Engineer: The target is a lysozyme from Desulfovibrionaceae.

Target sequence: MYNNPLFLKQIKRHEGCKKNKDGLHVAYRCTAKKLTIGYGHNLDANPIPGLILKEKDTINEEQAERLLKADILACIQDLNSHLSWWITLNEARKAVLINMCFNLGITKLLTFKKTLHFIRIGNYKQAAKNMMCSLWSKQVGDGIGGYFDRAEELAKQMQSGKWQEV

Starting minibinder: DFDDDELTEEERRELERLEREDEEDDLDEEEDRRSAKILKKLIKLFMGDAVFGPDEEVEEIEEELEEAFEEQEERIRKRVERRRR

Here is the predicted structure of the unmutated complex.
Amino acid sequence: MYNNPLFLKQIKRHEGCKKNKDGLHVAYRCTAKKLTIGYGHNLDANPIPGLILKEKDTINEEQAERLLKADILACIQDLNSHLSWWITLNEARKAVLINMCFNLGITKLLTFKKTLHFIRIGNYKQAAKNMMCSLWSKQVGDGIGGYFDRAEELAKQMQSGKWQEV
Amino acid sequence: DFDDDELTEEERRELERLEREDEEDDLDEEEDRRSAKILKKLIKLFMGDAVFGPDEEVEEIEEELEEAFEEQEERIRKRVERRRR
């Protein structure tokens, strides 16, 4: 999954990044006031041992991609440990759970009891409905233009089992 | 919990059964040891040496993790498939 180009393109778009004019990733505080670098790497929750980064410090694209892959692999381990049945899903639906885990963390993802139950039993229509009714869907959609881009895309992908075009 | 749709009684019973099975699996000491080994390798990927170091070191760690994940996921798949009817 962490080498899947469809997934990498999707999660990079959803997390975004901040780059200077030289194409370097710049450390910044996101809307949730977390120190962030690369593609959504939260330095407050996951500091890089032996390295202190502060606002406006930079890393290159290769370093940003290494952090992204490490964060994805950590999500996969969390899902294998806490949501083991997820391994039977197709790639597009697995990508939904990784994306949600990346955004929320495993602890918050596990609070989606009804959504996860519907996914587990293969009722993807009801799972997608519950995703769209969640407080999470309002938070990820609370960018300047609307509530729903990430949550709606992921709910459609969960329901259909197909990668959503951008 | 964020939604307000209710489970049917059958769905609730199935969820409770599956959750009890998951709790039994959580007591597996061998799985705990395997998870700890994977976590140790993951921590290496977040270190400055891996983020800023040569590609060969990172690729080696990633290959070891991929193999470990494949073994873990195959064990999970066999367990999940045995429990389904």

Analyst: Every structure and outcome here is computed, and none is confirmed by experiment.

Engineer: With D1G+F2D+F46E in the first trial, is binding tightened or loosened?

Analyst: Greatly loosened, by the prediction. Binder F46, in helix 2, lies against target H41, A70, D71 and A74, whereas glutamate holds no steady contact, perhaps repelled by D71. In the binder's opening loop, position 2 loses target F112 and L135, and position 1 stays unengaged. The starting sequence remains the working design.

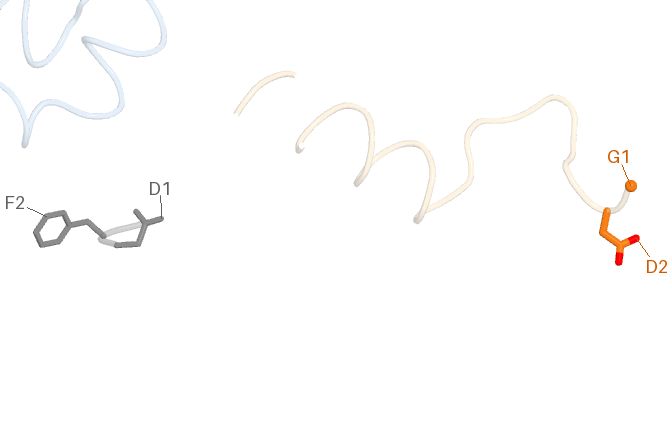
F2D and D1G, with old side chains gray and new ones orange; target residues, blue in close-ups, are too distant to appear. In every panel, a dashed line is a polar contact in that particular model; the description keeps to bonds found in a majority of the models.

Engineer: Would L45W+M47W+E73F bind better or worse than the working design?

Analyst: Worse, as modelled. Binder W47, in the loop after helix 2, reaches target R66, K69 and A70, and binder F73 adds target I76. But binder W45 gives up target A70, and the pose shifts, pulling binder L42 off target L73 and A74. The extra bulk may unseat helix 2.

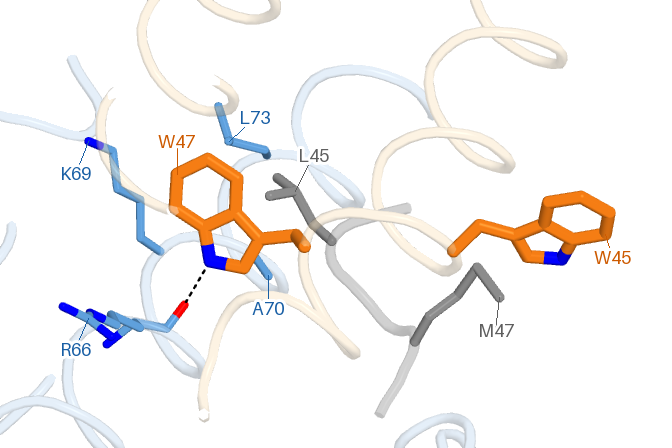
M47W and L45W with target R66, K69, A70 and L73.

Engineer: Does L18E+M47F+I76N damage the interface?

Analyst: No, predicted binding holds about level. Binder E18, in helix 1, hydrogen-bonds to target H117, and binder F47 settles against target H41, L67, A70 and D71. Binder N76 bonds to target N80's backbone. Lost contacts at binder L7 and I38 may offset these gains. Nothing is kept.

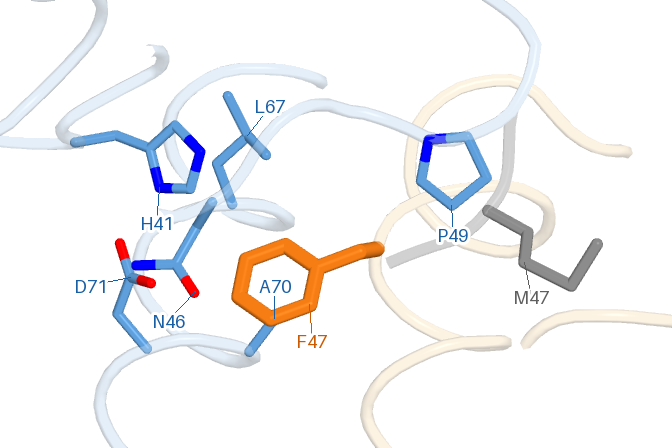
M47F with target H41, L67, A70 and D71.

Engineer: Does D4E+V51L+R84H push affinity up or down?

Analyst: Neither, the prediction suggests. In binder helix 3, L51 trades target Q63 for I48 while retaining L67 and its backbone bond to R66, as suits a conservative substitution. Binder E4 meets target K113, and H84 loses only a glancing contact. The working design stands.

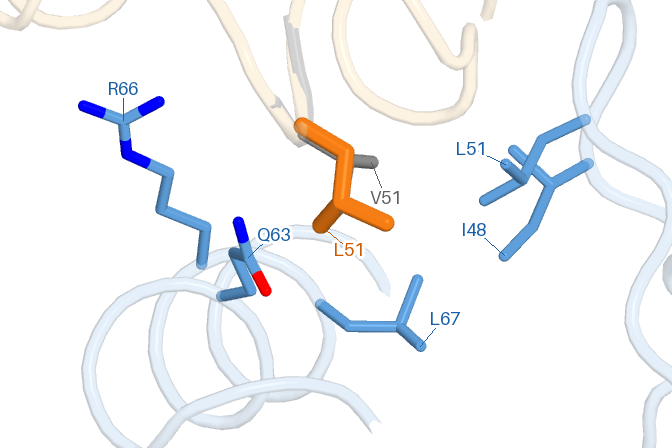
V51L with target I48, Q63, R66 and L67.

Engineer: Should L39M+V51K+E73Q be considered a downgrade?

Analyst: Yes, a predicted downgrade. Binder K51 loses valine's hold on target Q63, R66 and L67, and the pose moves; lysine may be unwelcome near an arginine. Binder M39 gains target I76 and Q77, while binder Q73 preserves the hydrogen bond to target N80.

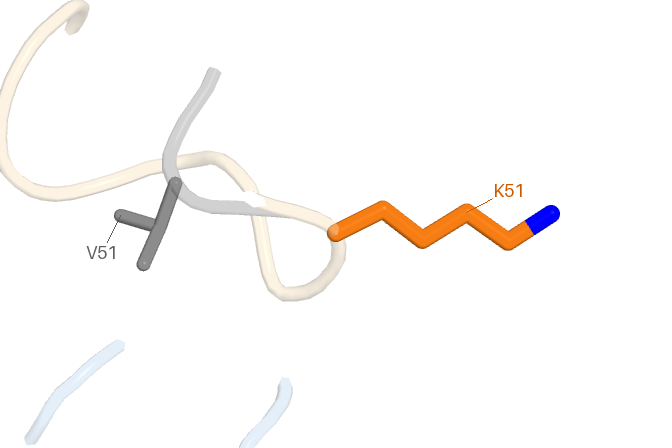
V51K, with no target residue near enough to draw.

Engineer: With I38Q+V51D+E73Y, is binding tightened or loosened?

Analyst: Seemingly neither, in the model, so these are left behind. Binder Q38 releases target Q77, binder D51 disengages, and binder Y73 loses the bond to target N80. In the shifted pose, binder I43 finds target A70 and L73, possibly compensating. Valine's contacts at 51 appear dispensable here.

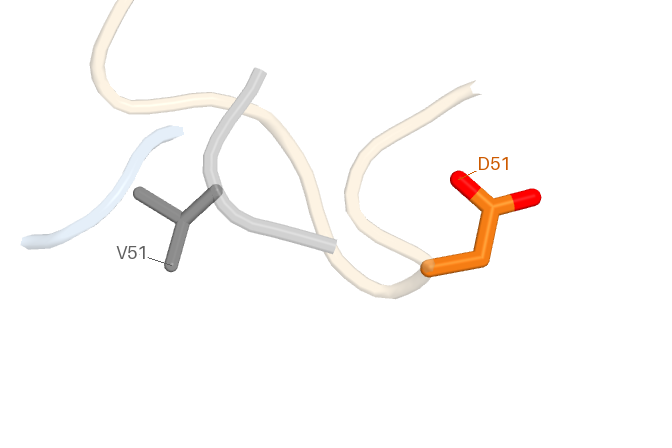
V51D, with no target residue within drawing range.

Engineer: Would D5S+L18Q+F46Y bind better or worse?

Analyst: Better, by prediction, and it becomes the working design. Binder Y46 now rests against target R66, K69 and A70; tyrosine keeps the ring and adds a hydroxyl, plausibly suiting this partly polar surface. Binder Q18 stays against target R120, while binder S5 surrenders aspartate's bonds to target K114, Q126 and K129. No substitution can be credited separately.

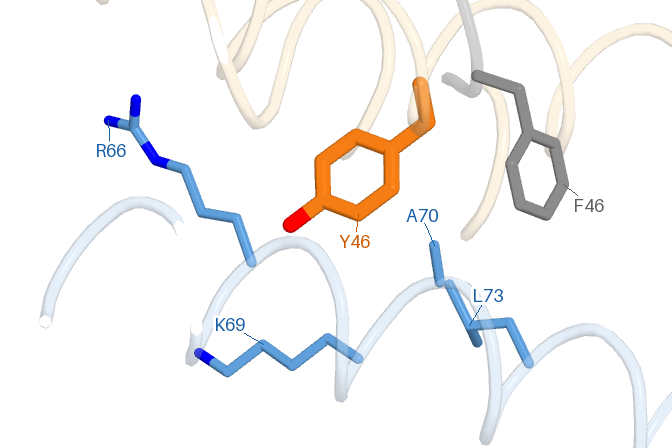
F46Y with target R66, K69, A70 and L73.

Engineer: Does L39R+Y46E+I76N damage the interface?

Analyst: Yes, predicted binding suffers badly. Binder R39 and E46 form salt bridges with target D71 and K69 respectively, but the pose changes. Binder D55 loses its bridge to target R66, and binder N76 moves from target N80, S84 and I87 to S81. New charge pairs may be poor compensation for the ring at 46.

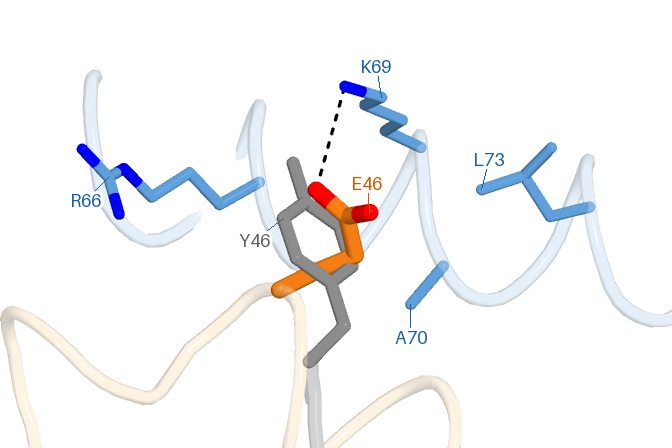
Y46E with target R66, K69, A70 and L73.

Engineer: Does I43V+K44E+F69Y push affinity up or down?

Analyst: Down, as computed. The smaller binder V43 exchanges target A74 for A70, and E44 still only grazes target P49. In binder helix 4, Y69 retains target L73, I76 and Q77 and bonds to L73's backbone. Burying a hydroxyl in that largely nonpolar patch may cost more than the bond returns.

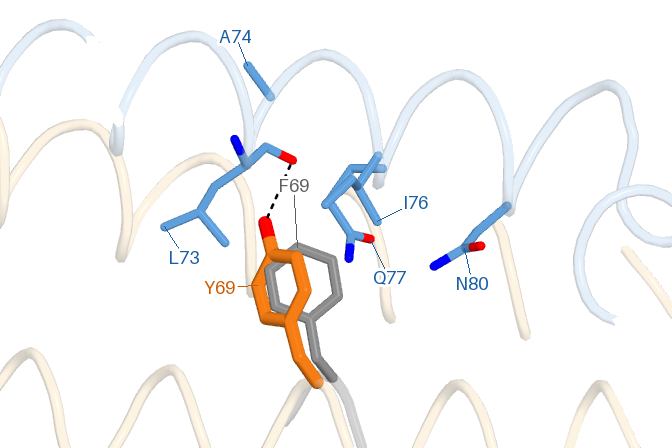
F69Y with target L73, I76 and Q77.

Engineer: Is A36K+F69Y+R84N a downgrade?

Analyst: Yes, a large predicted one. Binder K36 leans on target Q77, and N84 loses a faint contact with target T88. Binder Y69 retains only target I76, and the altered pose separates binder F52 from target L51. Tyrosine at 69 is again a suspect, though never changed alone.

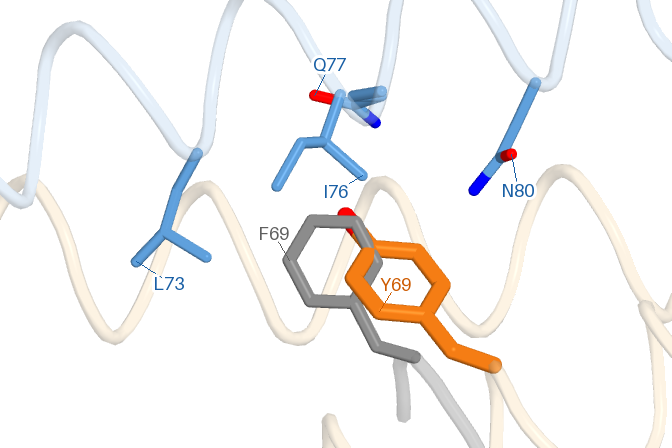
F69Y beside target L73, I76, Q77 and N80.

Engineer: With L15S+I43K+L65N, is binding tightened or loosened?

Analyst: Much loosened, according to the model. Binder I43 sits against target L73 and A74, a nonpolar spot that lysine scarcely reaches. Binder positions 15 and 65 have little target contact to lose, so these leucines may instead support the binder's fold.

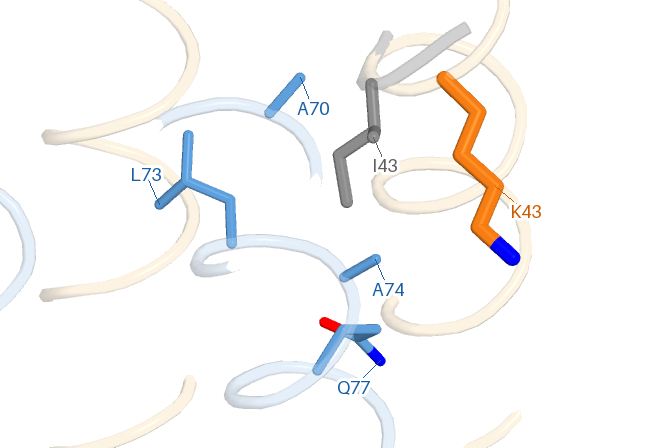
I43K with target A70, L73, A74 and Q77.

Engineer: Would L39P+D55E+L65A bind better or worse?

Analyst: Far worse, as predicted. Binder E55 keeps aspartate's salt bridge to target R66 and its proximity to the like-charged E62. Binder P39 merely brushes target Q77, and proline, lacking a backbone NH, probably disturbs helix 2. Binder A65 loses leucine's slight touch on target L73.

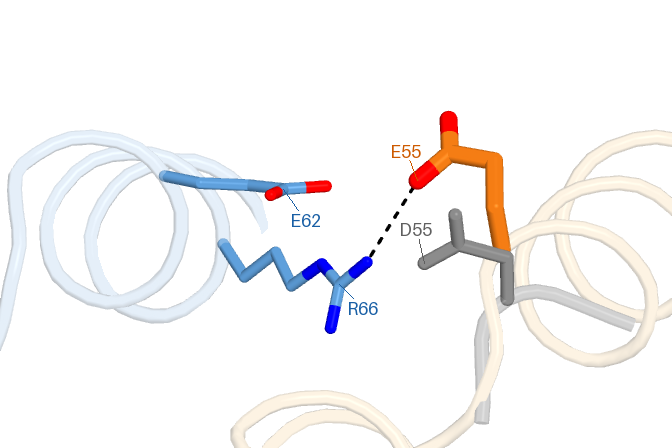
D55E with target E62 and R66.

Engineer: Does M47Y+F69Y+I76S damage the interface?

Analyst: Yes, heavily, in the prediction. Binder Y47 hydrogen-bonds to target D71 but leaves I48 and P49. Binder Y69 trades target Q77 for Y2, and little S76 keeps only target I87. Helix 4 may lose its seating, since the pose shifts and binder Q72 lets go of target N80.

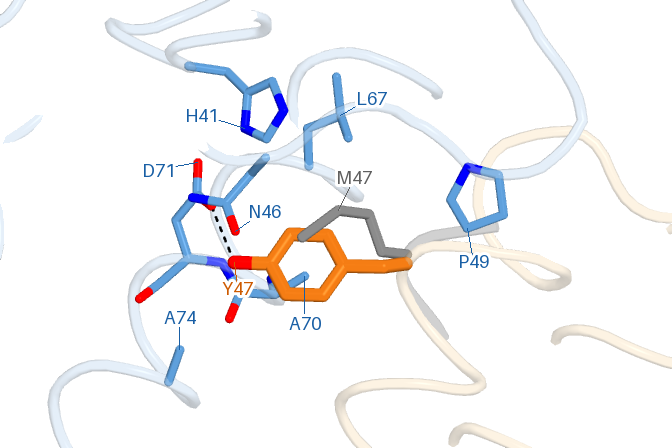
M47Y with target H41, P49, A70 and D71.

Engineer: Does E19L+I43Y+I76T push affinity up or down?

Analyst: Sharply down, as modelled. Binder Y43 adds backbone hydrogen bonds to target L73 and A74, while position 19 remains unengaged. Binder T76 and E73 lose, respectively, contact and a hydrogen bond with target N80. That may matter, but the contacts hardly explain so large a fall.

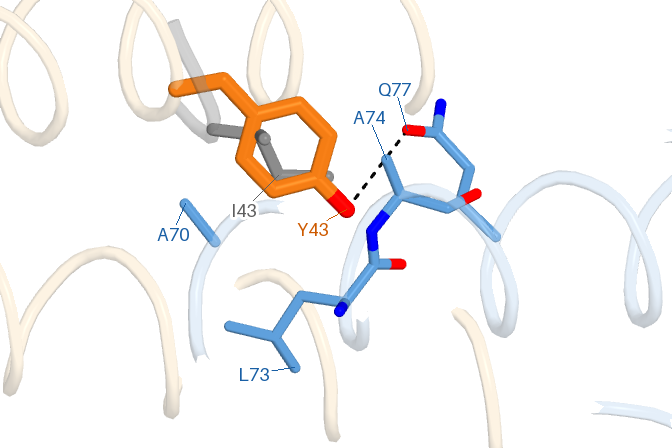
I43Y with target A70, L73, A74 and Q77.

Engineer: Is Q18E+L39R+M47F a downgrade?

Analyst: No, a predicted upgrade, and the new working design. Binder E18 adds a hydrogen bond to target H117 while staying beside R120. Binder R39 swaps contact with target Q77 for a salt bridge to D78, and binder F47 narrows its contacts to target P49. Complementary charges plausibly help, but each of these residues has appeared earlier without a gain, so context seems important.

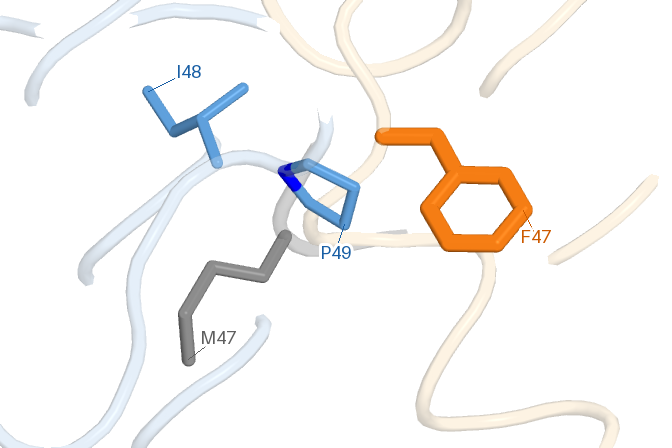
M47F with target I48 and P49.

Engineer: With F2D+D3S+D32V, is binding tightened or loosened?

Analyst: Neither, it appears from the model. Binder D2 meets target F112 and hydrogen-bonds to T115, binder S3 skims target K114, and binder V32 stays clear. Bonds from a possibly mobile tail may be worth little. These are not carried forward.

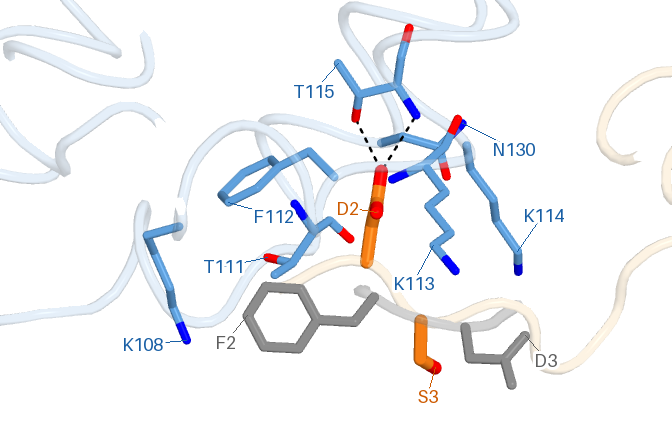
F2D and D3S with target F112, K113, K114 and T115.

Engineer: Would D1G+D3S+R79F bind better or worse?

Analyst: Far worse, by prediction. Binder F79, late in helix 4, cannot make arginine's hydrogen bond to target S84 and only grazes W85. Binder G1 loses faint contacts with target F112 and N130, S3 stays unengaged, and binder E21 loses its bridge to target R120. D1G also figures in the first trial's drop, so R79F may not be solely responsible.

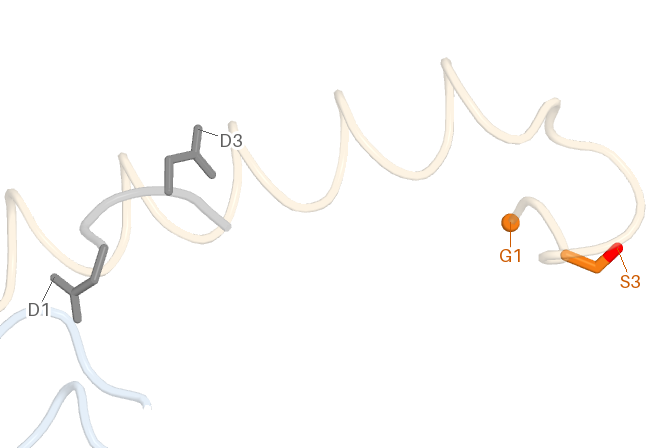
D1G and D3S, with no target residue close enough to show.

Engineer: Which design is best overall?

Analyst: The one carrying D5S+L18E+L39R+F46Y+M47F, predicted to bind better than the start, with a confidently modelled interface.

Final sequence: DFDDSELTEEERRELEREEREDEEDDLDEEEDRRSAKIRKKLIKLYFGDAVFGPDEEVEEIEEELEEAFEEQEERIRKRVERRRR

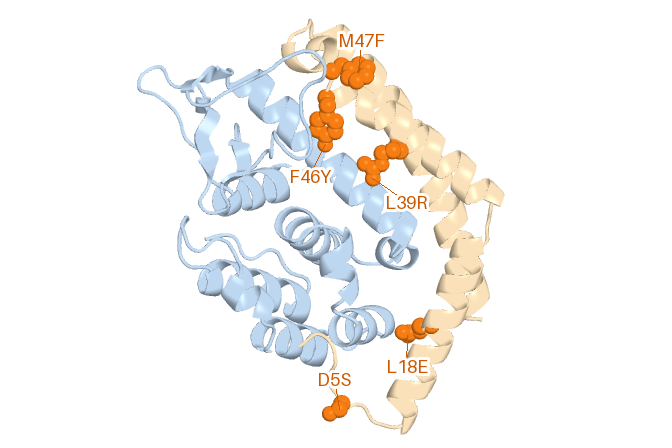
The final complex, with target pale blue, binder pale orange and substituted side chains as orange spheres.

Engineer: What does this target want from a binder?

Analyst: The predictions favor nonpolar cover for the target helix bearing A70, L73, A74 and I76, supplied by binder L42, I43, L45 and F69. They favor an aromatic ring at binder 46, where the final tyrosine also hydrogen-bonds to target D71. Nearby, binder F47, V51 and F52 cover the region around target I48, P49 and L51, though 51 tolerates some change. Binder I76 suits target N80, S84 and I87.

Around this core, they favor matched polar partners: binder E18, E21 and D22 for target H117 and R120, binder R39 for target D78, and binder D55 and nearby backbone for target R66. Binder Q72 and E73 bond to target N80, and binder R79 to target S84.

They disfavor designs with glutamate at binder 46, tyrosine at 69, proline at 39, serine or threonine at 76, glycine at 1, or replacements for I43, L65 or R79. These substitutions all come in groups, so individual blame is an inference. Across the trials, an added hydrogen bond or salt bridge seldom makes up for disturbed packing.